The binder covered a mostly loop-built surface of an archaeal DUF371 domain-containing protein from Euryarchaeota, where phenylalanines lay among serines, threonines and charged side chains. The starting design, an 82-residue helical minibinder, met this surface with helices 1 and 3.

Target sequence: MFSFTVKGHPEITGEHRSTLEFTKEDHIFGNGDCILGICSDHNIADLTKLSGRLIFVMKIDGLEDSFEATVPKNHKITDEKELVIRTSTFISNRTYAVASTKASLDIDRAIIEALKKGKSMEILVYEKSKSMQ

Starting binder: SFEEEAERFSRDVQRLNRRLLASPDPVAGAELHTKKFREIVEVARERFAAAGASPEQTRQFILDGQQEFDHALRKLYLRAAQ

Structure prediction before any mutation:
Amino acid sequence: MFSFTVKGHPEITGEHRSTLEFTKEDHIFGNGDCILGICSDHNIADLTKLSGRLIFVMKIDGLEDSFEATVPKNHKITDEKELVIRTSTFISNRTYAVASTKASLDIDRAIIEALKKGKSMEILVYEKSKSMQ
Amino acid sequence: SFEEEAERFSRDVQRLNRRLLASPDPVAGAELHTKKFREIVEVARERFAAAGASPEQTRQFILDGQQEFDHALRKLYLRAAQ
């Protein structure tokens, strides 16, 4: 299990229908529909130790939401600042996980409102229980 | 199959973005590659439909491609503004 923290931002809208994203950058430039947090302190080296189906839990202001997504086989995220999660299987150098059960639009609107106020959010990431093989 | 066409679309978008980011003139590069991106999307829509993709699958994949292209455009403009 790993965790990281992001900050909210007034330009976060949470309206993108196929992605959600965390960024280490301290700004939003026209991509407030998919970015759910800025100033992310995630460690890519730690996150790339996880594989398979993952659970993401978001906690902010006493609110909680969660989703599942899969680390693609034979692909590793190479971007140092962007962490993109997709409901599809589209892969780019910014893509960490695919086949997500939620995009930005599916995140609890109360969480989006707390993010718009600039509140900090904690994200926990861990591997879903594996079947015995 | 849809999986094959999805991989092709992703590769086409990533190749387009590499060429965009290599453009020496950001305004001309953005105009040219925006036209090329539209062509890639039109072809992808036809190929996804032929492969049996649902309208929702097609929309989501094209949104992902658009998001990647828009990201590359933002990088180009931010770099040019330094």

All structures and outcomes here came from computation, and none was checked by experiment. Every substitution was made in the binder, on the running best, which at first was the starting design.

## Round 1: position 10

S10→W replaced a helix 1 serine that touched target F90 and hydrogen-bonded to the backbone of target I91. The substitution was predicted to diminish binding and was dropped. Tryptophan lay against target F90 and S92 but lost the hydrogen bond, suggesting that a small polar group suited this spot better than bulk.

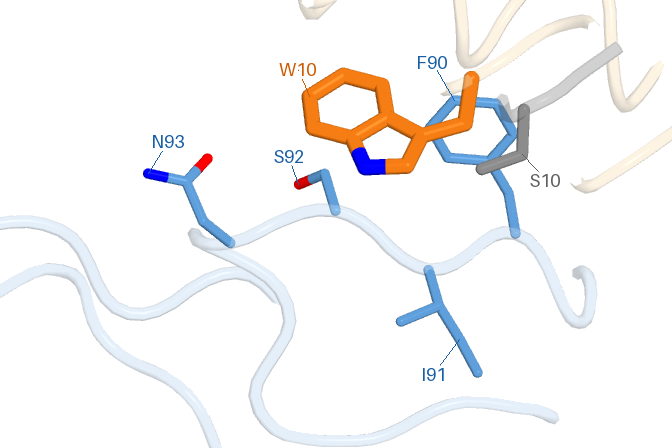
S10→W near target F90, I91 and S92, with the old side chain gray, the new one orange and target residues blue. In every panel, a dashed line is a polar contact in that particular model; the text counts only contacts that most of the models share.

## Round 2: positions 67 and 68

Q67→F and E68→G came together in helix 3. Q67 had hydrogen-bonded to target E21, R86 and R94, while E68 formed salt bridges with those arginines and a hydrogen bond with target S92. The pair was expected to reduce affinity sharply and was discarded. No reliable bound arrangement emerged. Neither new residue could supply those polar side-chain interactions, and glycine may also have weakened the helix.

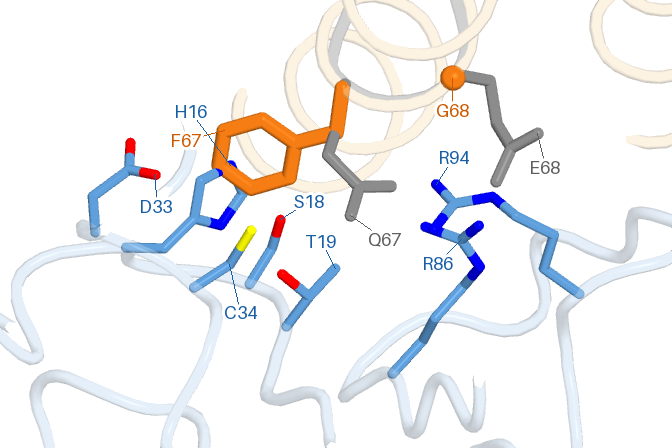
Q67→F and E68→G, overlaid on the earlier design's pose, near target H16, R86 and R94.

## Round 3: positions 9 and 14

In helix 1, F9→I and Q14→W changed residues that rested on target F90 and S92, respectively. Binding was predicted to diminish, and neither was kept. W14 reached target H75, S92 and N93, but I9 made no lasting contact. Lost aromatic packing or an awkwardly large tryptophan could have been responsible.

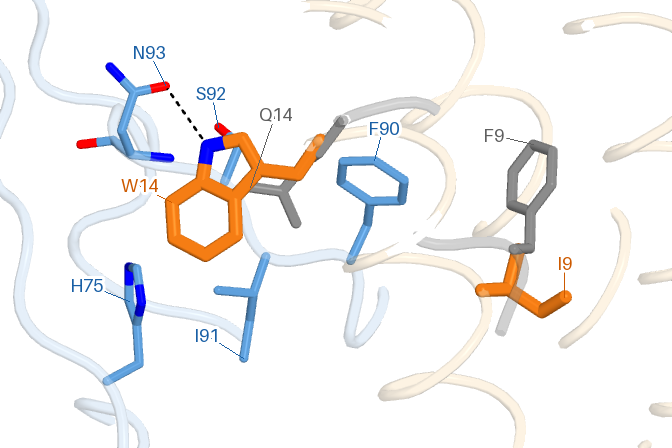
Q14→W and F9→I beside target H75, F90, S92 and N93.

## Round 4: positions 13 and 61

V13→F enlarged a helix 1 residue with no consistent target contact, and F61→T shrank a helix 3 residue that covered target S88, T89 and F90. A large reduction in affinity was expected, so the starting design stayed. F13 reached target F90, whereas T61 only grazed it. The new ring may have failed to make up for the hydrophobic cover lost at 61.

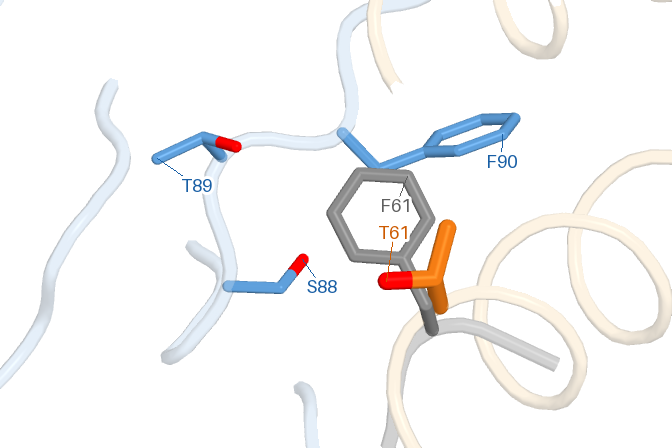
F61→T beside target S88, T89 and F90.

## Round 5: position 61

F61→L altered the same phenylalanine over target S88, T89 and F90, this time alone. It was predicted to boost binding and became the running best. Leucine touched only target F90, but binder D64 gained a hydrogen bond to target T19, and binder Q67 reached target C34. A less bulky hydrophobic side chain may have let helix 3 settle more comfortably.

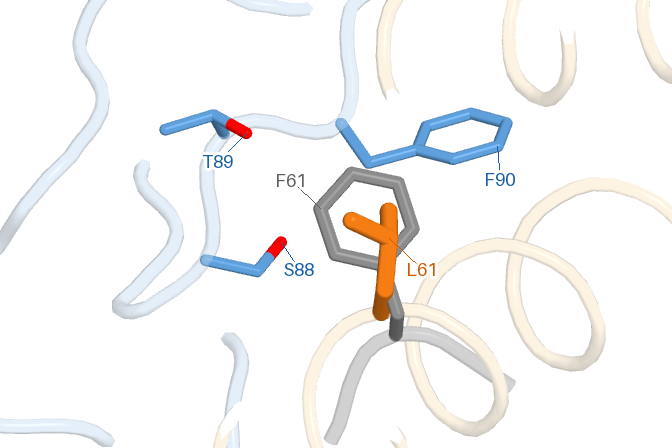
F61→L next to target S88, T89 and F90.

## Round 6: positions 13 and 78

V13→I was paired with L78→R. In the running best, V13 touched target F90, and L78, late in helix 3, leaned on target F29. The variant was expected to reduce affinity and was set aside. Both new residues kept those partners, while binder L63 and R74 lost contact with target S18 and N31, respectively. The contacts did not reveal which substitution was at fault.

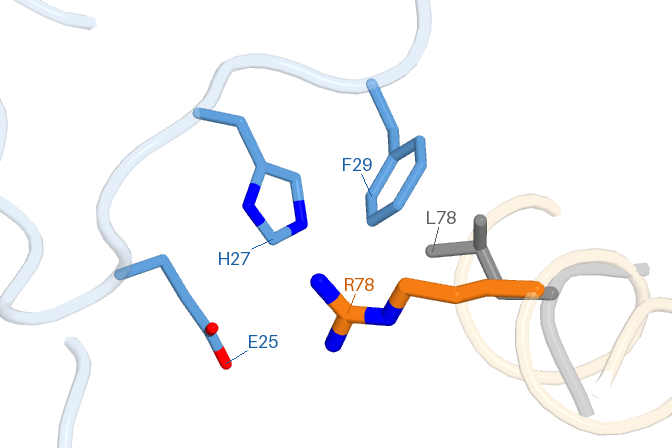
L78→R near target E25, H27 and F29.

## Round 7: position 68

E68→D shortened the acid that bridged to target R86 and R94 and hydrogen-bonded to target S92. Predicted binding was essentially unchanged, and E68 stayed. Aspartate preserved those polar interactions and still touched target F90, so the carboxylate seemed to matter more than the length of the side chain.

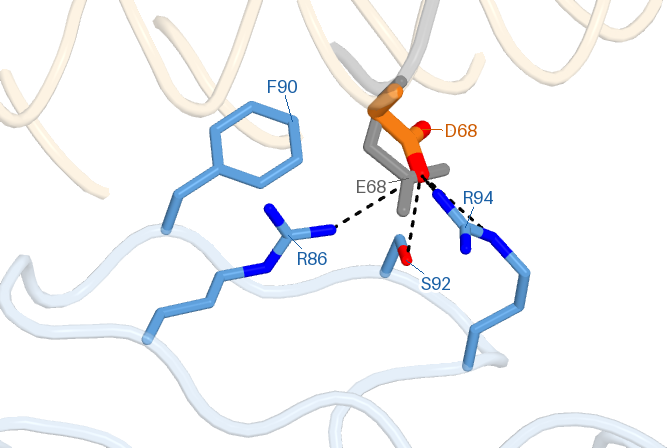
E68→D among target R86, F90, S92 and R94.

## Round 8: positions 9 and 74

F9→E put a charge where the binder met target F90. Alongside it, R74→Y replaced a helix 3 arginine that lay along target F29, G30 and N31 and hydrogen-bonded to the F29 backbone. Together they were predicted to diminish binding greatly and were not kept. Y74 touched target F29 and hydrogen-bonded to target H27, but left G30 and N31. E9 remained against target F90, probably a poor neighbor for a carboxylate, so either change could have been costly.

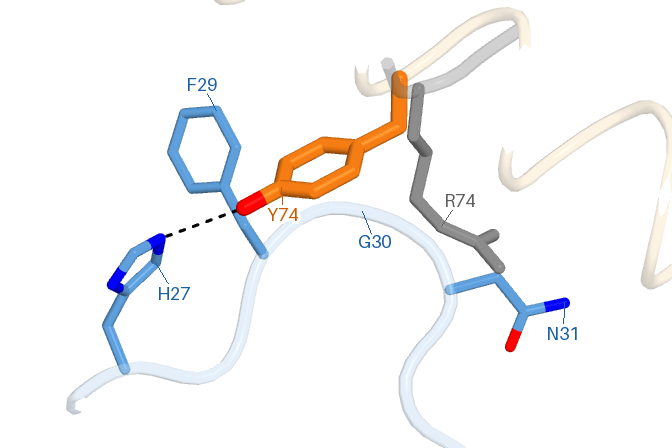
R74→Y beside target H27, F29, G30 and N31.

## Round 9: positions 74 and 78

R74→E and L78→A changed the arginine along target F29 to N31 and the leucine on target F29. Affinity was expected to fall steeply, and the pair was dropped. E74 touched target F29 and G30 without the backbone hydrogen bond, and A78 no longer held a contact. Reversed charge and reduced hydrophobic cover may each have loosened this end of the helix.

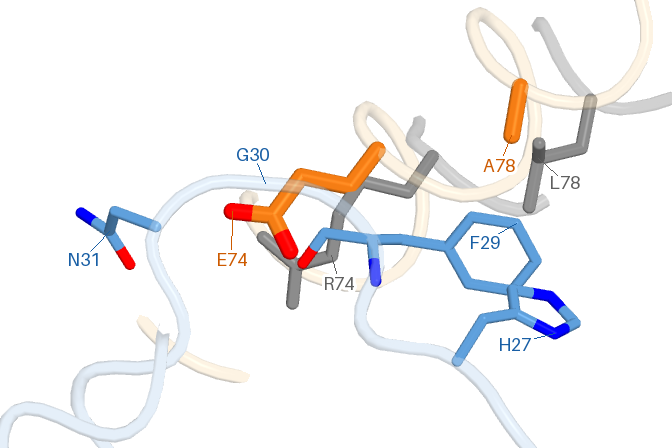
R74→E and L78→A near target F29, G30 and N31.

## Round 10: positions 63 and 67

L63→Y and Q67→Y placed tyrosines in helix 3, where L63 had touched target S18 and Q67 had hydrogen-bonded to target E21, R86 and R94. This was predicted to diminish binding substantially, leaving the running best in place. Both rings reached target H16, and Y67 hydrogen-bonded to target D33. The glutamine's original hydrogen bonds were gone, however, a likely cost that the new contacts did not repay.

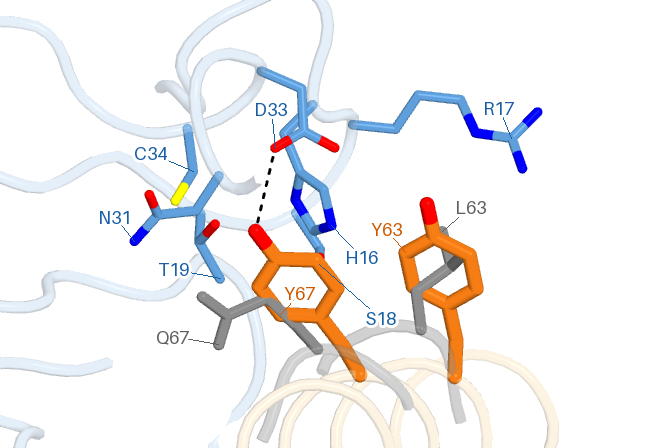
Q67→Y and L63→Y near target H16, S18, D33 and C34.

## Round 11: positions 64 and 67

D64→S and Q67→N shortened two polar residues of helix 3. D64 had a salt bridge to target R86 and hydrogen bonds to target S18, T19 and S88, while Q67 bonded to target E21, R86 and R94. The pair was expected to enhance affinity and was carried forward.

N67 kept the amide's hydrogen bonds, and S64 kept the one to target S88 while giving up the salt bridge. Binder Q60 gained hydrogen bonds to target T87 and the backbone of target R17. Shorter side chains may have allowed a closer fit, though neither substitution was tested alone.

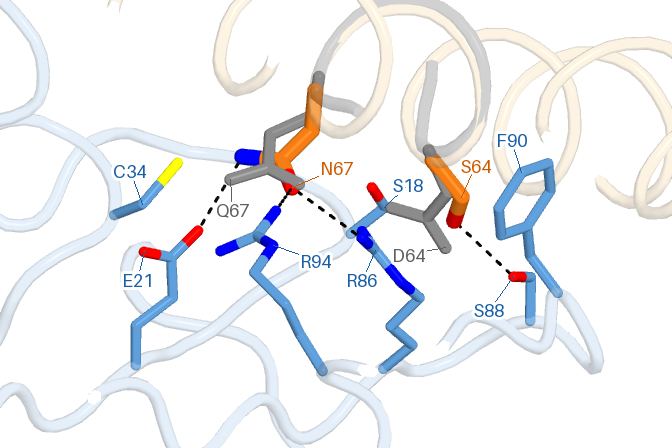
D64→S and Q67→N among target S18, E21, R86, S88 and R94.

## Round 12: position 68

E68→A removed the carboxylate that engaged target R86, R94 and S92. It was predicted to diminish binding severely and was rejected. The binder no longer had a dependable modelled position on the target. Since aspartate had been tolerated, the acid appeared to anchor the interface, and its loss could also have explained round 2.

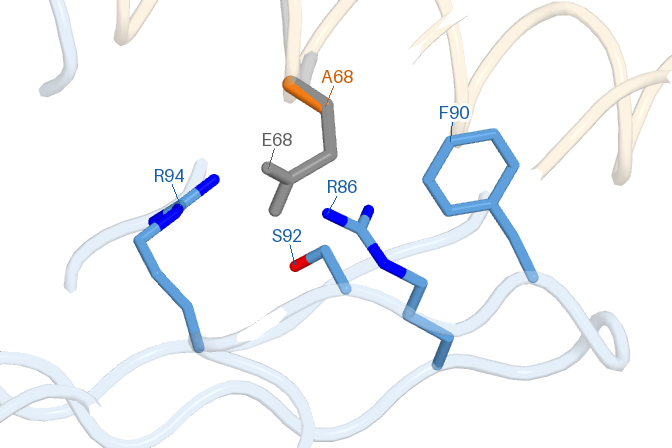
E68→A, overlaid on the earlier design's pose, near target R86, F90, S92 and R94.

## Round 13: position 14

Q14→R replaced a helix 1 glutamine that now hydrogen-bonded to the backbone of target I91 and touched target S92. The substitution was expected to reduce affinity markedly, and Q14 stayed. Arginine only brushed target I91 and N93. Farther off, binder Q60 and N67 lost their hydrogen bonds to target R17 and E21, respectively, hinting that the longer, charged residue had unsettled the wider interface.

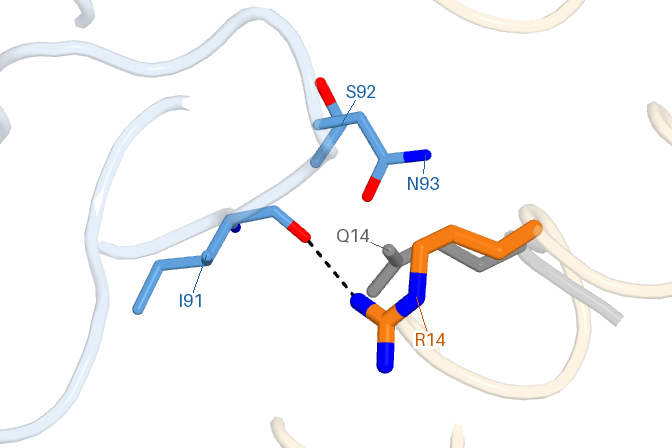
Q14→R beside target I91, S92 and N93.

## Round 14: positions 61 and 74

L61→F restored the original ring where leucine touched target F90, and R74→H shortened the residue on target F29 and N31. Binding was predicted to diminish greatly, so neither was adopted. F61 covered target T89 and F90, and H74 touched target F29 and G30 but not N31. Undoing round 5 probably contributed, and histidine's shorter reach may have added to the cost.

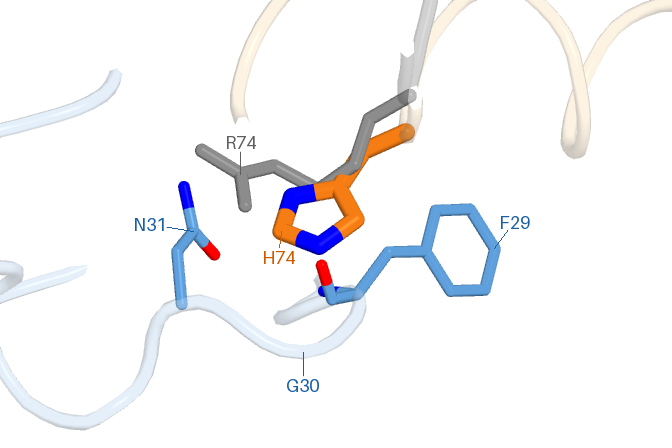
R74→H next to target F29, G30 and N31.

## Round 15: positions 35 and 68

K35→A changed a helix 2 lysine with no persistent target contact, while E68→D again shortened the acid facing target R86 and R94. The combination was predicted to boost binding and became the running best.

D68 kept the salt bridges, and A35 remained clear of the target. Binder S64 gained a backbone hydrogen bond to target R86, and binder Q60 and N67 reached target S88 and T19, respectively. Aspartate may have fitted better beside the shortened S64 and N67 than it had in round 7, or alanine may have helped the binder's fold. The two effects were not separated.

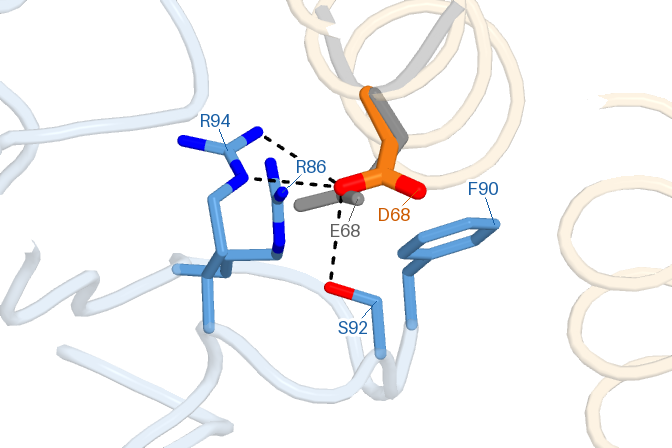
E68→D facing target R86, F90, S92 and R94.

## Round 16: positions 71 and 78

H71→F and L78→R changed helix 3 residues lying against target E82 and R94, and against target F29, respectively. Expected affinity stayed about level, and the running best was retained. F71 kept the histidine's partners, and R78 added a hydrogen bond to target H27 while still touching F29. Binder N67 lost contact with target T19, so small gains and losses may have cancelled.

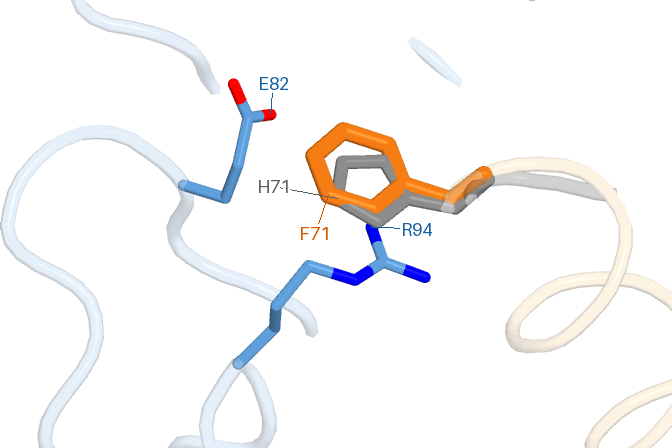
H71→F beside target E82 and R94.

## Round 17: positions 61 and 71

L61→E put an acid in place of the leucine on target S88 and F90, and H71→F again replaced the histidine on target E82 and R94. The pair was expected to reduce affinity drastically and was discarded. No trustworthy complex was obtained. Burying a charge against target F90 was the likelier cause, since F71 had been tolerated in round 16.

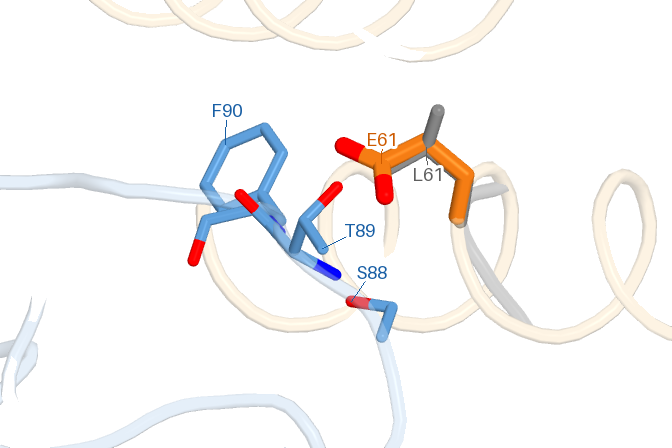
L61→E, overlaid on the earlier design's pose, near target S88, T89 and F90.

## Round 18: position 71

H71→F was tried alone at the site against target E82 and R94. It made little difference to predicted binding, and H71 stayed. Phenylalanine touched the same residues, suggesting that either ring could serve, although binder Q60 lost its hydrogen bond to target R17. This strengthened the case against L61→E in round 17.

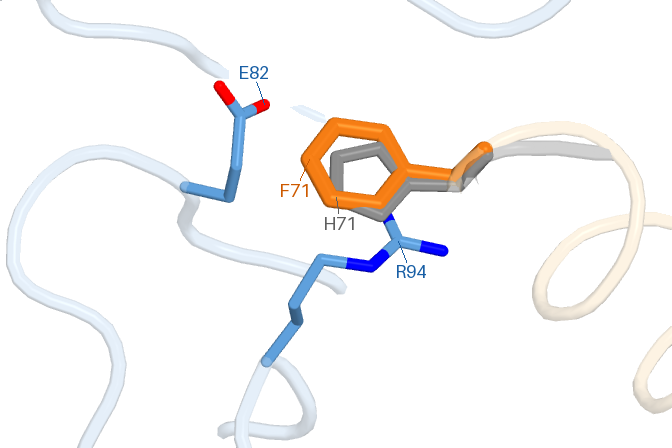
H71→F against target E82 and R94.

## Round 19: positions 10 and 59

S10→F replaced the serine bonded to the backbone of target I91, and R59→W replaced a helix 3 arginine close to the like-charged target R17. The variant was predicted to diminish binding and was not kept. F10 lay on target T89, F90 and I91, and W59 on target R17. Any relief of repulsion may have been outweighed by the hydrogen bonds lost from binder positions 10 and 60.

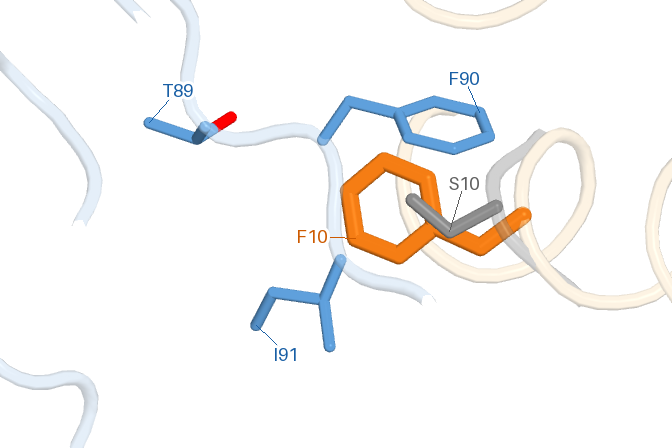
S10→F beside target T89, F90 and I91.

## What the predictions favor

The best design overall came from round 15 and carried K35→A, F61→L, D64→S, Q67→N and E68→D. It was expected to enhance affinity greatly over the start, and its interface was modelled with confidence.

Final binder: SFEEEAERFSRDVQRLNRRLLASPDPVAGAELHTAKFREIVEVARERFAAAGASPEQTRQLILSGQNDFDHALRKLYLRAAQ

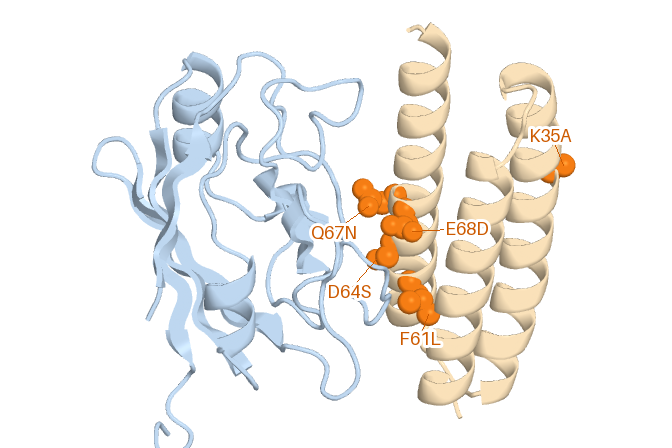
The final complex, with the target pale blue, the binder pale orange and side chains that differ from the start as orange spheres.

The predictions favored a compact polar center on binder helix 3. Position 68 needed an acid for target R86 and R94, and position 67 did best with an amide that could bond to those arginines and target E21. Serine at 64, introduced with asparagine at 67, bonded to target S88, with binder Q60 reaching target R17 and T87.

Target F90 was best served by leucine at binder position 61, supported by F9 and V13. Binder S10 and Q14 supplied hydrogen bonds to the backbone of target I91. At the far end, the best design kept R74 and L78 against target F29, although position 74 was only ever changed alongside another. Position 71 accepted histidine or phenylalanine.

The predictions argued against removing the acid at 68, placing charge against target F90, or putting large side chains at 10, 14 or 67. On this surface, preserving hydrogen bonds and salt bridges with modestly sized residues was favored over adding aromatic bulk.